# Fitting a nanobody to a Cytophagaceae nucleotidyltransferase domain-containing protein

How can one binder suit a surface that mixes grease, charge and backbone? This site, on a nucleotidyltransferase domain-containing protein from Cytophagaceae, offers alanines on a helix, a cluster of charged side chains, and a strand running into a proline- and leucine-bearing loop. Covering nonpolar groups releases water, but polar groups that lose their water need new partners.

The target sequence: MNKYGLDNDVLAEIAAIFEQYPPVSRVVLFGSRAMGTHRPGSDIDLAIEGDDLGLWDIVNLLDALEELDLLYSFDLLNRQNIAEPALIDHINRVGVPIYNRLPVTAS

The starting nanobody: QVQLQESGGGLVEAGGSLRLSCLGSGLTFEDYAMGWFRQAPGKEREFVASIQGIVDFTNYADSVKGRFTISRDNAKNTVYLQMSSLKPEDTAVYYCAGGDYPEPDVWGQGTQVTVSS

Folding the sequences together gives this model.
Amino acid sequence: MNKYGLDNDVLAEIAAIFEQYPPVSRVVLFGSRAMGTHRPGSDIDLAIEGDDLGLWDIVNLLDALEELDLLYSFDLLNRQNIAEPALIDHINRVGVPIYNRLPVTAS
Amino acid sequence: QVQLQESGGGLVEAGGSLRLSCLGSGLTFEDYAMGWFRQAPGKEREFVASIQGIVDFTNYADSVKGRFTISRDNAKNTVYLQMSSLKPEDTAVYYCAGGDYPEPDVWGQGTQVTVSS
Repeated sequence: MNKYGLDNDVLAEIAAIFEQYPPVSRVVLFGSRAMGTHRPGSDIDLAIEGDDLGLWDIVNLLDALEELDLLYSFDLLNRQNIAEPALIDHINRVGVPIYNRLPVTAS
Repeated sequence: QVQLQESGGGLVEAGGSLRLSCLGSGLTFEDYAMGWFRQAPGKEREFVASIQGIVDFTNYADSVKGRFTISRDNAKNTVYLQMSSLKPEDTAVYYCAGGDYPEPDVWGQGTQVTVSS
């Protein structure tokens, strides 16, 4: 169990979902878990980033995350659609990158 | 200026072992996903292994699973590729690479690995 209240196995399962979903380039953990103020039942708050993300990507990824059958609830946002200044400031201050996509092989 | 520099390549007999290192400078290293790629003569560059910065998540090409291990030491800004049970078909230039969207991808200059029979 790390300082976000999630053990490494849980974080690895989450990262594997995004690894298998090419439109996502980066995922940032935010909210109470990123701040260390979470409770055992707190949501896992994720902001995803990428050039071509839309509503269907959010739907598909939430379905995949929920199929992991973890004891956690997920909140998933497209970073590019966030317009609230307080939320943007929060993510910038406390966000933790839990997934980044490697360069593609087409040199 | 962000830079990656590989080292540790060389000539090794089949069945042998070799450890590659990749030193990052100018990076917020722990934010980057890091990986190794390779390119044999006349072939396209292919993925070998990857490791995330904060989350303990690694991935391997099927051709190297069980033989290669990627690791990182964020305090030293270094990524390693431990290669074991080497085969002649592992002969290639090995490249270190990193990504932290939306920053431009970063590539090293490559290090030659040659596996002889």

All structures and binding effects here are computed, not measured. Residues are numbered sequentially along each chain, without an antibody numbering scheme. Each variant is made from, and compared with, the best design so far, called the template.

## F57L

The binder's Phe57, in CDR2, lies against the target helix at Ala12, Ala15, Ala16 and Glu19. Can a smaller hydrophobic side chain do the same job?

The variant underperforms badly in silico, and no reliable complex emerges. Leucine probably covers this alanine-rich surface less well than a flat ring.

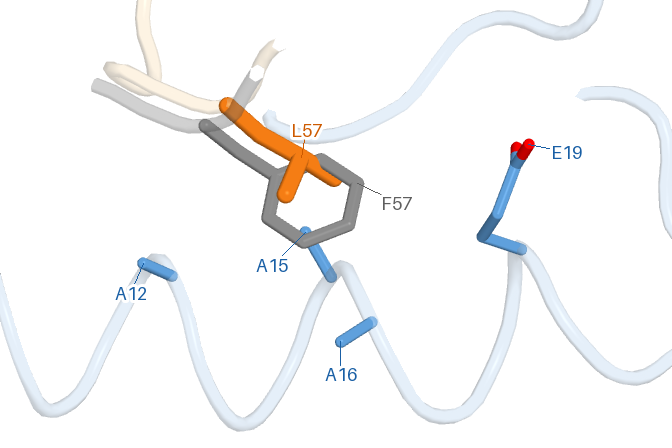
F57L beside target Ala12, Ala15, Ala16 and Glu19, with the old side chain gray, the new one orange and target residues blue. These views use one predicted model apiece and draw its polar contacts as dashes; a bond that most other predictions lack is treated as absent in the text.

## D100N

In CDR3, the binder's Asp100 forms a salt bridge with target Arg26 and a hydrogen bond with target Asn100. What happens when its shape stays but its charge goes?

The predicted effect is positive, and D100N enters the template. The hydrogen bond survives while the salt bridge disappears, so contacts alone do not explain the gain. A neutral amide may cost less to strip of water.

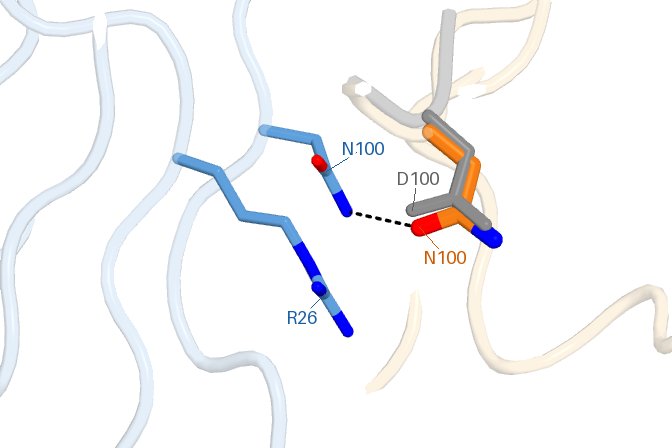
D100N with target Arg26 and Asn100.

## G99R

The binder's Gly99, also in CDR3, only grazes target Asn100, Arg101 and Leu102. Is there room for a long, charged side chain?

This variant underperforms in silico. Arginine rests on target Asn100 and Leu102 and hydrogen-bonds to the Arg101 backbone. However, binder Asp31 loses its backbone hydrogen bond, and binder Phe37 shifts from target Leu102 and Thr105 to Pro103. In this template, the disturbance may outweigh the additions.

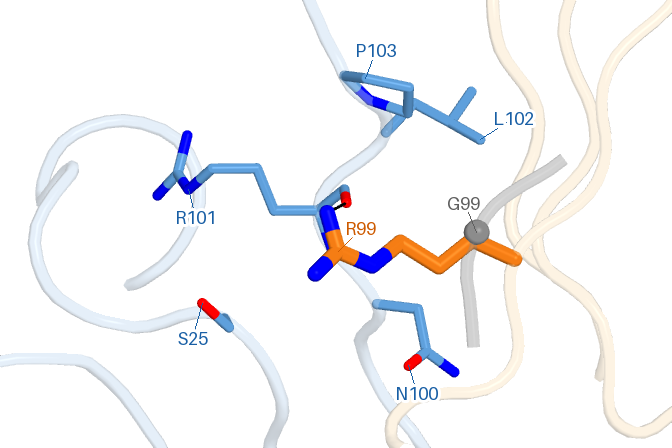
G99R among target Ser25, Asn100, Arg101, Leu102 and Pro103.

## F57L again

The binder's Phe57 still spans target Ala12, Ala15, Ala16 and Glu19. How does leucine fare with D100N present?

The predicted effect is negative. This time a complex is modelled, with leucine reaching only Ala15 and Ala16, which supports the idea that the ring's breadth matters.

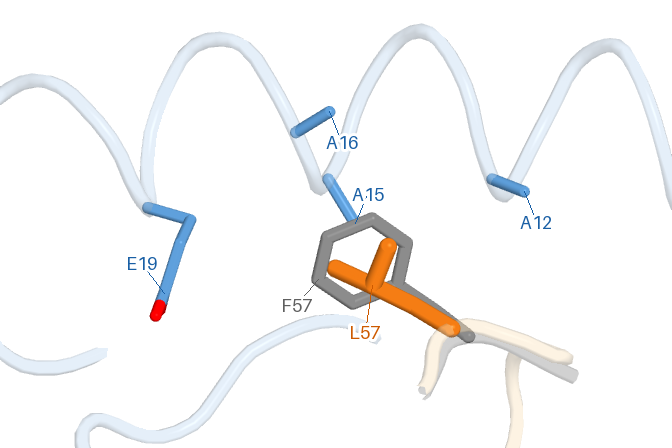
F57L against target Ala12, Ala15, Ala16 and Glu19.

## Q52W

The binder's Gln52, in CDR2, leans on target Tyr99 and hydrogen-bonds to the backbone of target Asn100. Would a large aromatic suit this spot?

It underperforms by a wide margin in silico, leaving no trustworthy binding pose. Tryptophan is plausibly too bulky and rigid to reproduce glutamine's approach to the backbone.

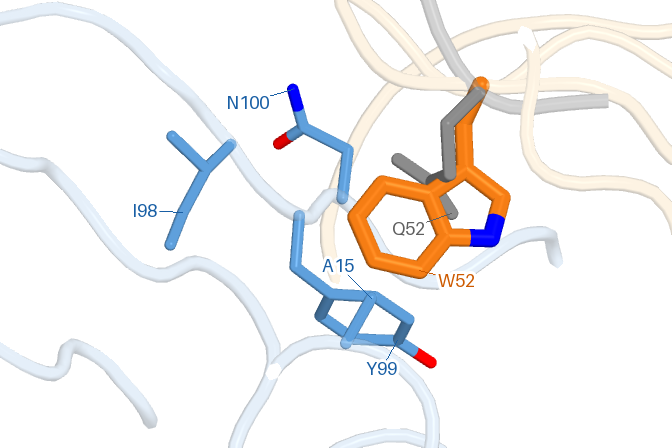
Q52W, overlaid on the template's pose, near target Ala15, Ile98, Tyr99 and Asn100.

## D105V

The binder's Asp105, at the end of CDR3, sits against target Pro103. What does a small, branched hydrocarbon do there?

The variant outperforms the template in silico and replaces it. Valine keeps the Pro103 contact and is probably a better match for that nonpolar ring. Elsewhere, binder Asn100 gains a hydrogen bond to target Arg26, binder Phe37 trades target Leu102 and Thr105 for Pro103, and binder Ser50 slips off Leu102.

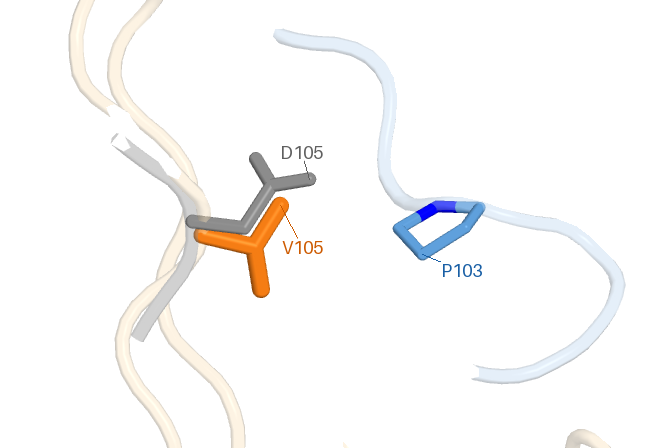
D105V next to target Pro103.

## G99R again

The binder's Gly99 now just brushes target Asn100 and Leu102. How does arginine behave alongside D105V?

The predicted effect is neutral, so the template stands. Arginine again reaches target Leu102 and the Arg101 backbone, while binder Ile54 leaves target Val96 and Pro97. Gains and losses may cancel, and the mutation's cost seems to depend on its surroundings.

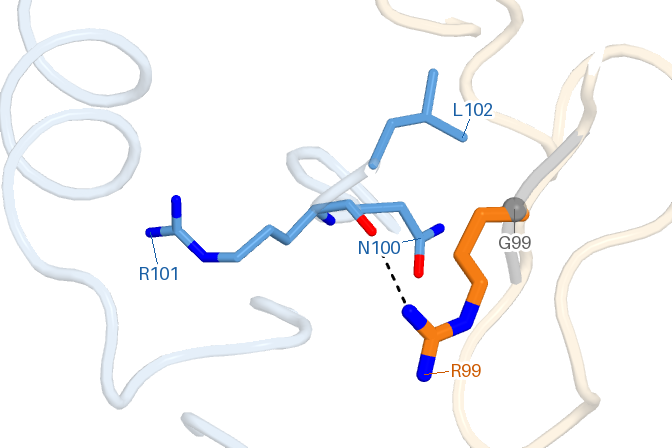
G99R with target Asn100, Arg101 and Leu102.

## A33V

In CDR1, the binder's Ala33 touches target Asn100 and Leu102. Does a little more bulk matter?

In silico, the variant is about level with the template and is not kept. Valine has the same partners, and binder Phe37 picks up target Leu102 and Val104. The space apparently accepts valine without rewarding it.

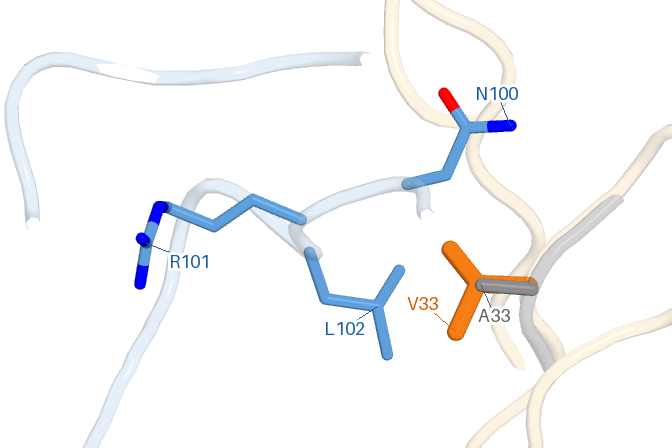
A33V facing target Asn100, Arg101 and Leu102.

## G35R, G99F and Y101F

The binder's Gly35 (CDR1) and Gly99 both skim target Leu102. Its Tyr101 (CDR3) lies over target Ser25, Arg26, Glu49 and Gly50, hydrogen-bonding to Asp51 and, through backbone, to Asn100. What follows from enlarging both glycines and removing the tyrosine's hydroxyl?

Together, their predicted effect is negative. Binder Arg35 hydrogen-bonds to the backbone of target Leu102 and Pro103, and Phe99 covers target Arg101 through Pro103. Phe101 loses target Asp51 and Gly50. The missing hydroxyl or crowding could be responsible, but these mutations cannot be judged separately.

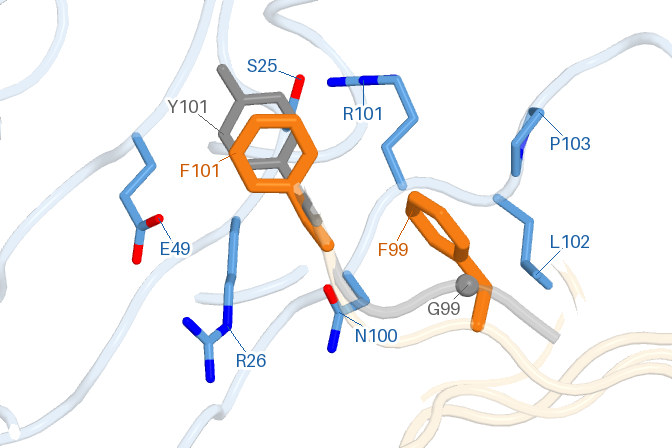
Y101F and G99F with target Ser25, Arg26, Glu49 and Asn100 through Pro103.

## Y101R

The binder's Tyr101 touches the acidic target residues Glu49 and Asp51, as well as Arg26. Is a positive charge welcome among them?

The predicted effect is strongly negative. Arginine hydrogen-bonds to target Ser25 and still touches Arg26, but Glu49, Gly50 and Asp51 are all lost. A flexible chain seems a poor substitute for the ring and its hydroxyl.

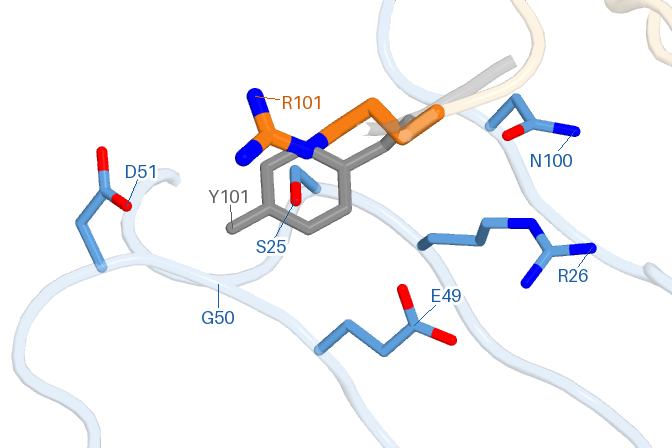
Y101R amid target Ser25, Arg26, Glu49, Gly50, Asp51 and Asn100.

## D31M, A33V and G99R

The binder's Asp31, in CDR1, rests on target Pro97 and makes a backbone hydrogen bond to target Asn100. Ala33 touches target Asn100 and Leu102, and Gly99 lies just within their reach. How do the three mutations act together?

This variant outperforms in silico, and all three are carried forward. Met31 and Val33 keep their predecessors' contacts, while Arg99 hardly engages the target. Binder Phe37 gains target Leu102 and Val104, and Tyr101 lets go of target Gly50. Methionine may suit proline better than aspartate does. Yet although the other two mutations were each neutral on this template, D31M is never tested alone, so credit belongs to the combination.

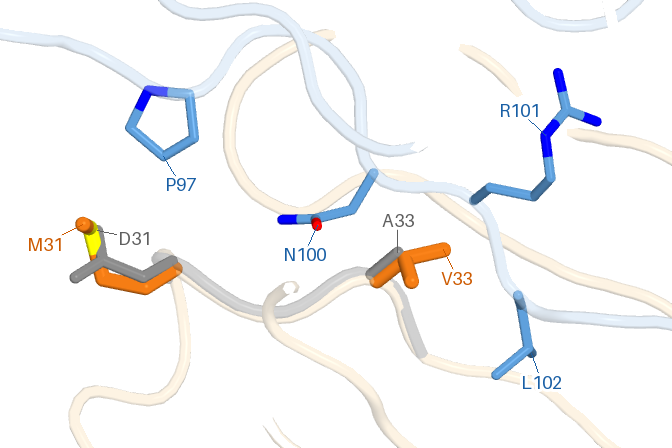
A33V and D31M near target Pro97, Asn100, Arg101 and Leu102.

## V33A, Q52E and Y101W

The binder's Val33 contacts target Asn100 and Leu102, Gln52 meets target Tyr99 and the Asn100 backbone, and Tyr101 bonds to target Asp51. What comes of shrinking the first, charging the second and enlarging the third?

The variant underperforms in silico. Glu52 retains the bond to the backbone, and Trp101 covers the tyrosine's patch but loses Asp51. Binder Ala33, Phe37 and Val105 all lose target Leu102, though Arg99 gains it. Any of the mutations could contribute.

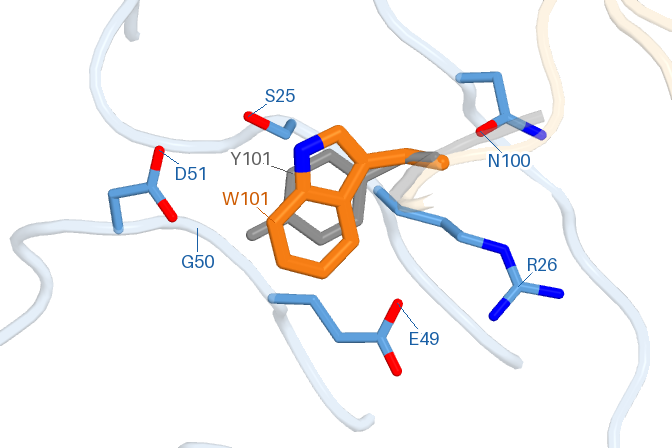
Y101W over target Ser25, Arg26, Glu49, Gly50, Asp51 and Asn100.

## G35P, S50I and G98N

The binder's Gly35, Ser50 (CDR2) and Gly98 (CDR3) each make only glancing contact with target Leu102. Can larger residues fill in around it?

The predicted effect is severely negative, with no dependable pose. Crowding or backbone strain in the nanobody is possible, though the cause is not isolated.

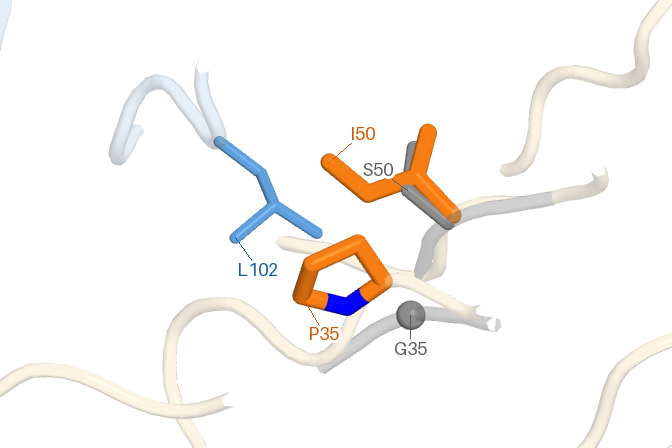
G35P and S50I, overlaid on the template's pose, around target Leu102.

## V33H, Q52N and I54F

The binder's Val33 and Gln52 flank target Asn100, and its Ile54, in CDR2, lies on target Val96 and Pro97. How do two new rings and a shorter amide fit?

They underperform heavily in silico, and the binder cannot be placed with confidence. The rings may crowd the strand, or asparagine may fall short of the backbone.

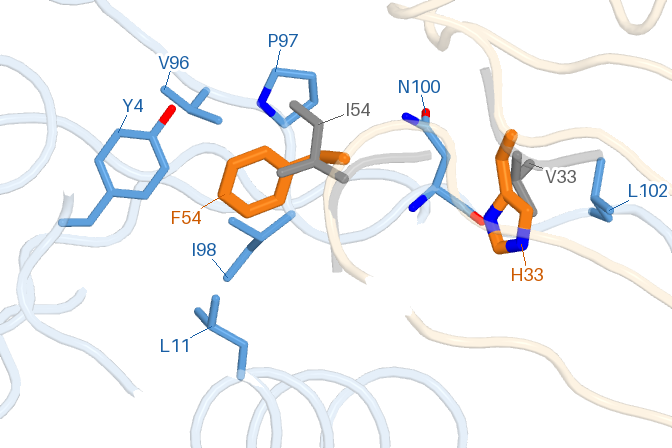
I54F and V33H near target Val96, Pro97, Ile98, Asn100 and Leu102.

## V55I

The binder's Val55, in CDR2, nestles against target Leu11 and Ile98. Does one more carbon make a difference?

The predicted effect is negligible, and valine stays. Isoleucine meets the same partners, while binder Asn59 adds packing against target Glu19. Either branched side chain appears adequate.

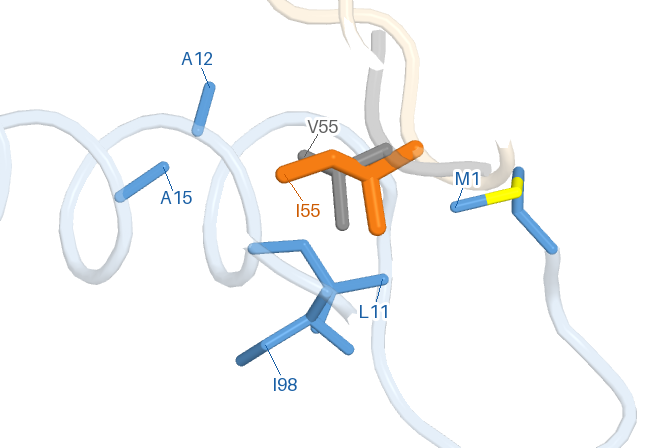
V55I beside target Leu11, Ala12, Ala15 and Ile98.

## G98P

The binder's Gly98 lies at the fringe of target Leu102. What does a rigid residue do at the base of CDR3?

The variant falls far short of the template in silico and yields no credible complex. Since the variant containing G98N behaved similarly, this position may need glycine's small size or backbone freedom.

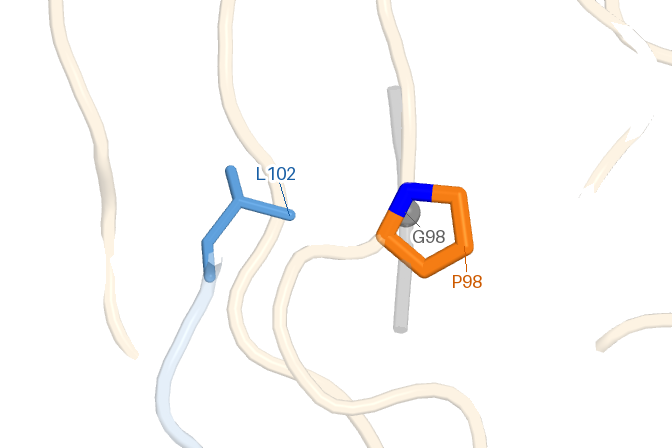
G98P, overlaid on the template's pose, near target Leu102.

## Y101E

The binder's Tyr101 lies on target Ser25, Arg26 and Glu49 and bonds to Asp51. With Arg26 so close, how does a negative charge fare?

The predicted effect is sharply negative. Glutamate hydrogen-bonds to target Ser25 but loses Asp51 and sits near the like-charged Glu49, while binder Asn100 loses its bond to target Arg26. Repulsion may contribute, but arginine's similar result suggests that losing the tyrosine is the shared problem.

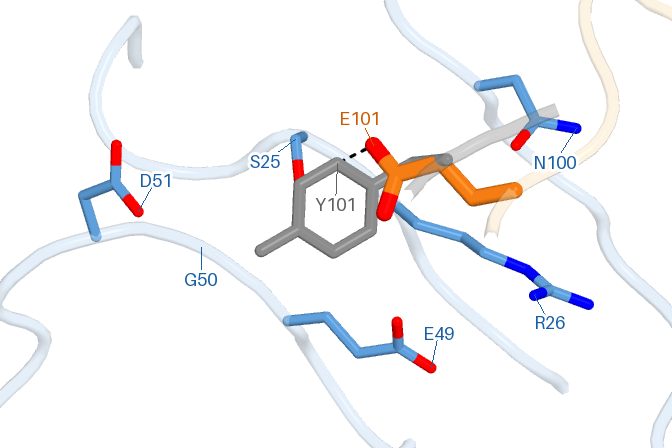
Y101E among target Ser25, Arg26, Glu49, Gly50, Asp51 and Asn100.

## The resulting design

The best design carries D31M, A33V, G99R, D100N and D105V. It far outperforms the start in silico, with a confidently predicted interface.

Its sequence: QVQLQESGGGLVEAGGSLRLSCLGSGLTFEMYVMGWFRQAPGKEREFVASIQGIVDFTNYADSVKGRFTISRDNAKNTVYLQMSSLKPEDTAVYYCAGRNYPEPVVWGQGTQVTVSS

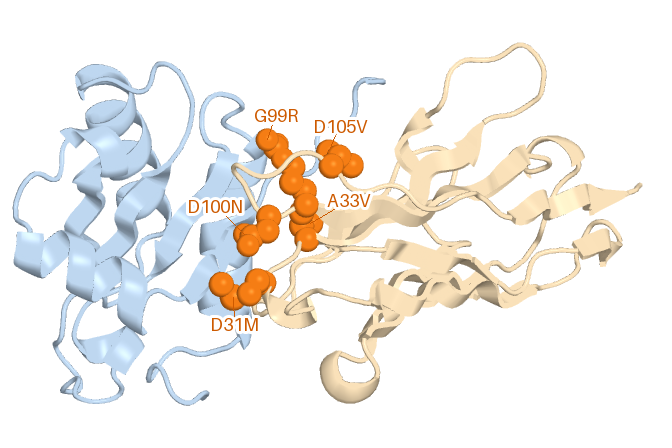
The final complex, with the target pale blue, the binder pale orange and side chains that differ from the start as orange spheres.

## What this target wants

The predictions favor two aromatic anchors on the binder: Phe57 across the target's helix, and Tyr101 over target Ser25, Arg26 and Glu49, bonded to Asp51. Between them, binder Gln52 hydrogen-bonds to the backbone of target Asn100, and binder position 100 does better with a neutral amide than with an acid.

Elsewhere they favor nonpolar contacts. The binder's Val105, Val33, Phe37 and Phe47 gather around target Leu102 through Val104, Ile54 covers target Val96 and Pro97, and either valine or isoleucine serves at position 55. Binder Met31, also on Pro97, is supported only together with Val33 and Arg99.

They disfavor leucine at binder position 57, either charge at 101, tryptophan at 52 and proline at 98. Combinations that enlarge binder Gly35 also fare poorly, and added contacts alone are no promise of better predicted binding.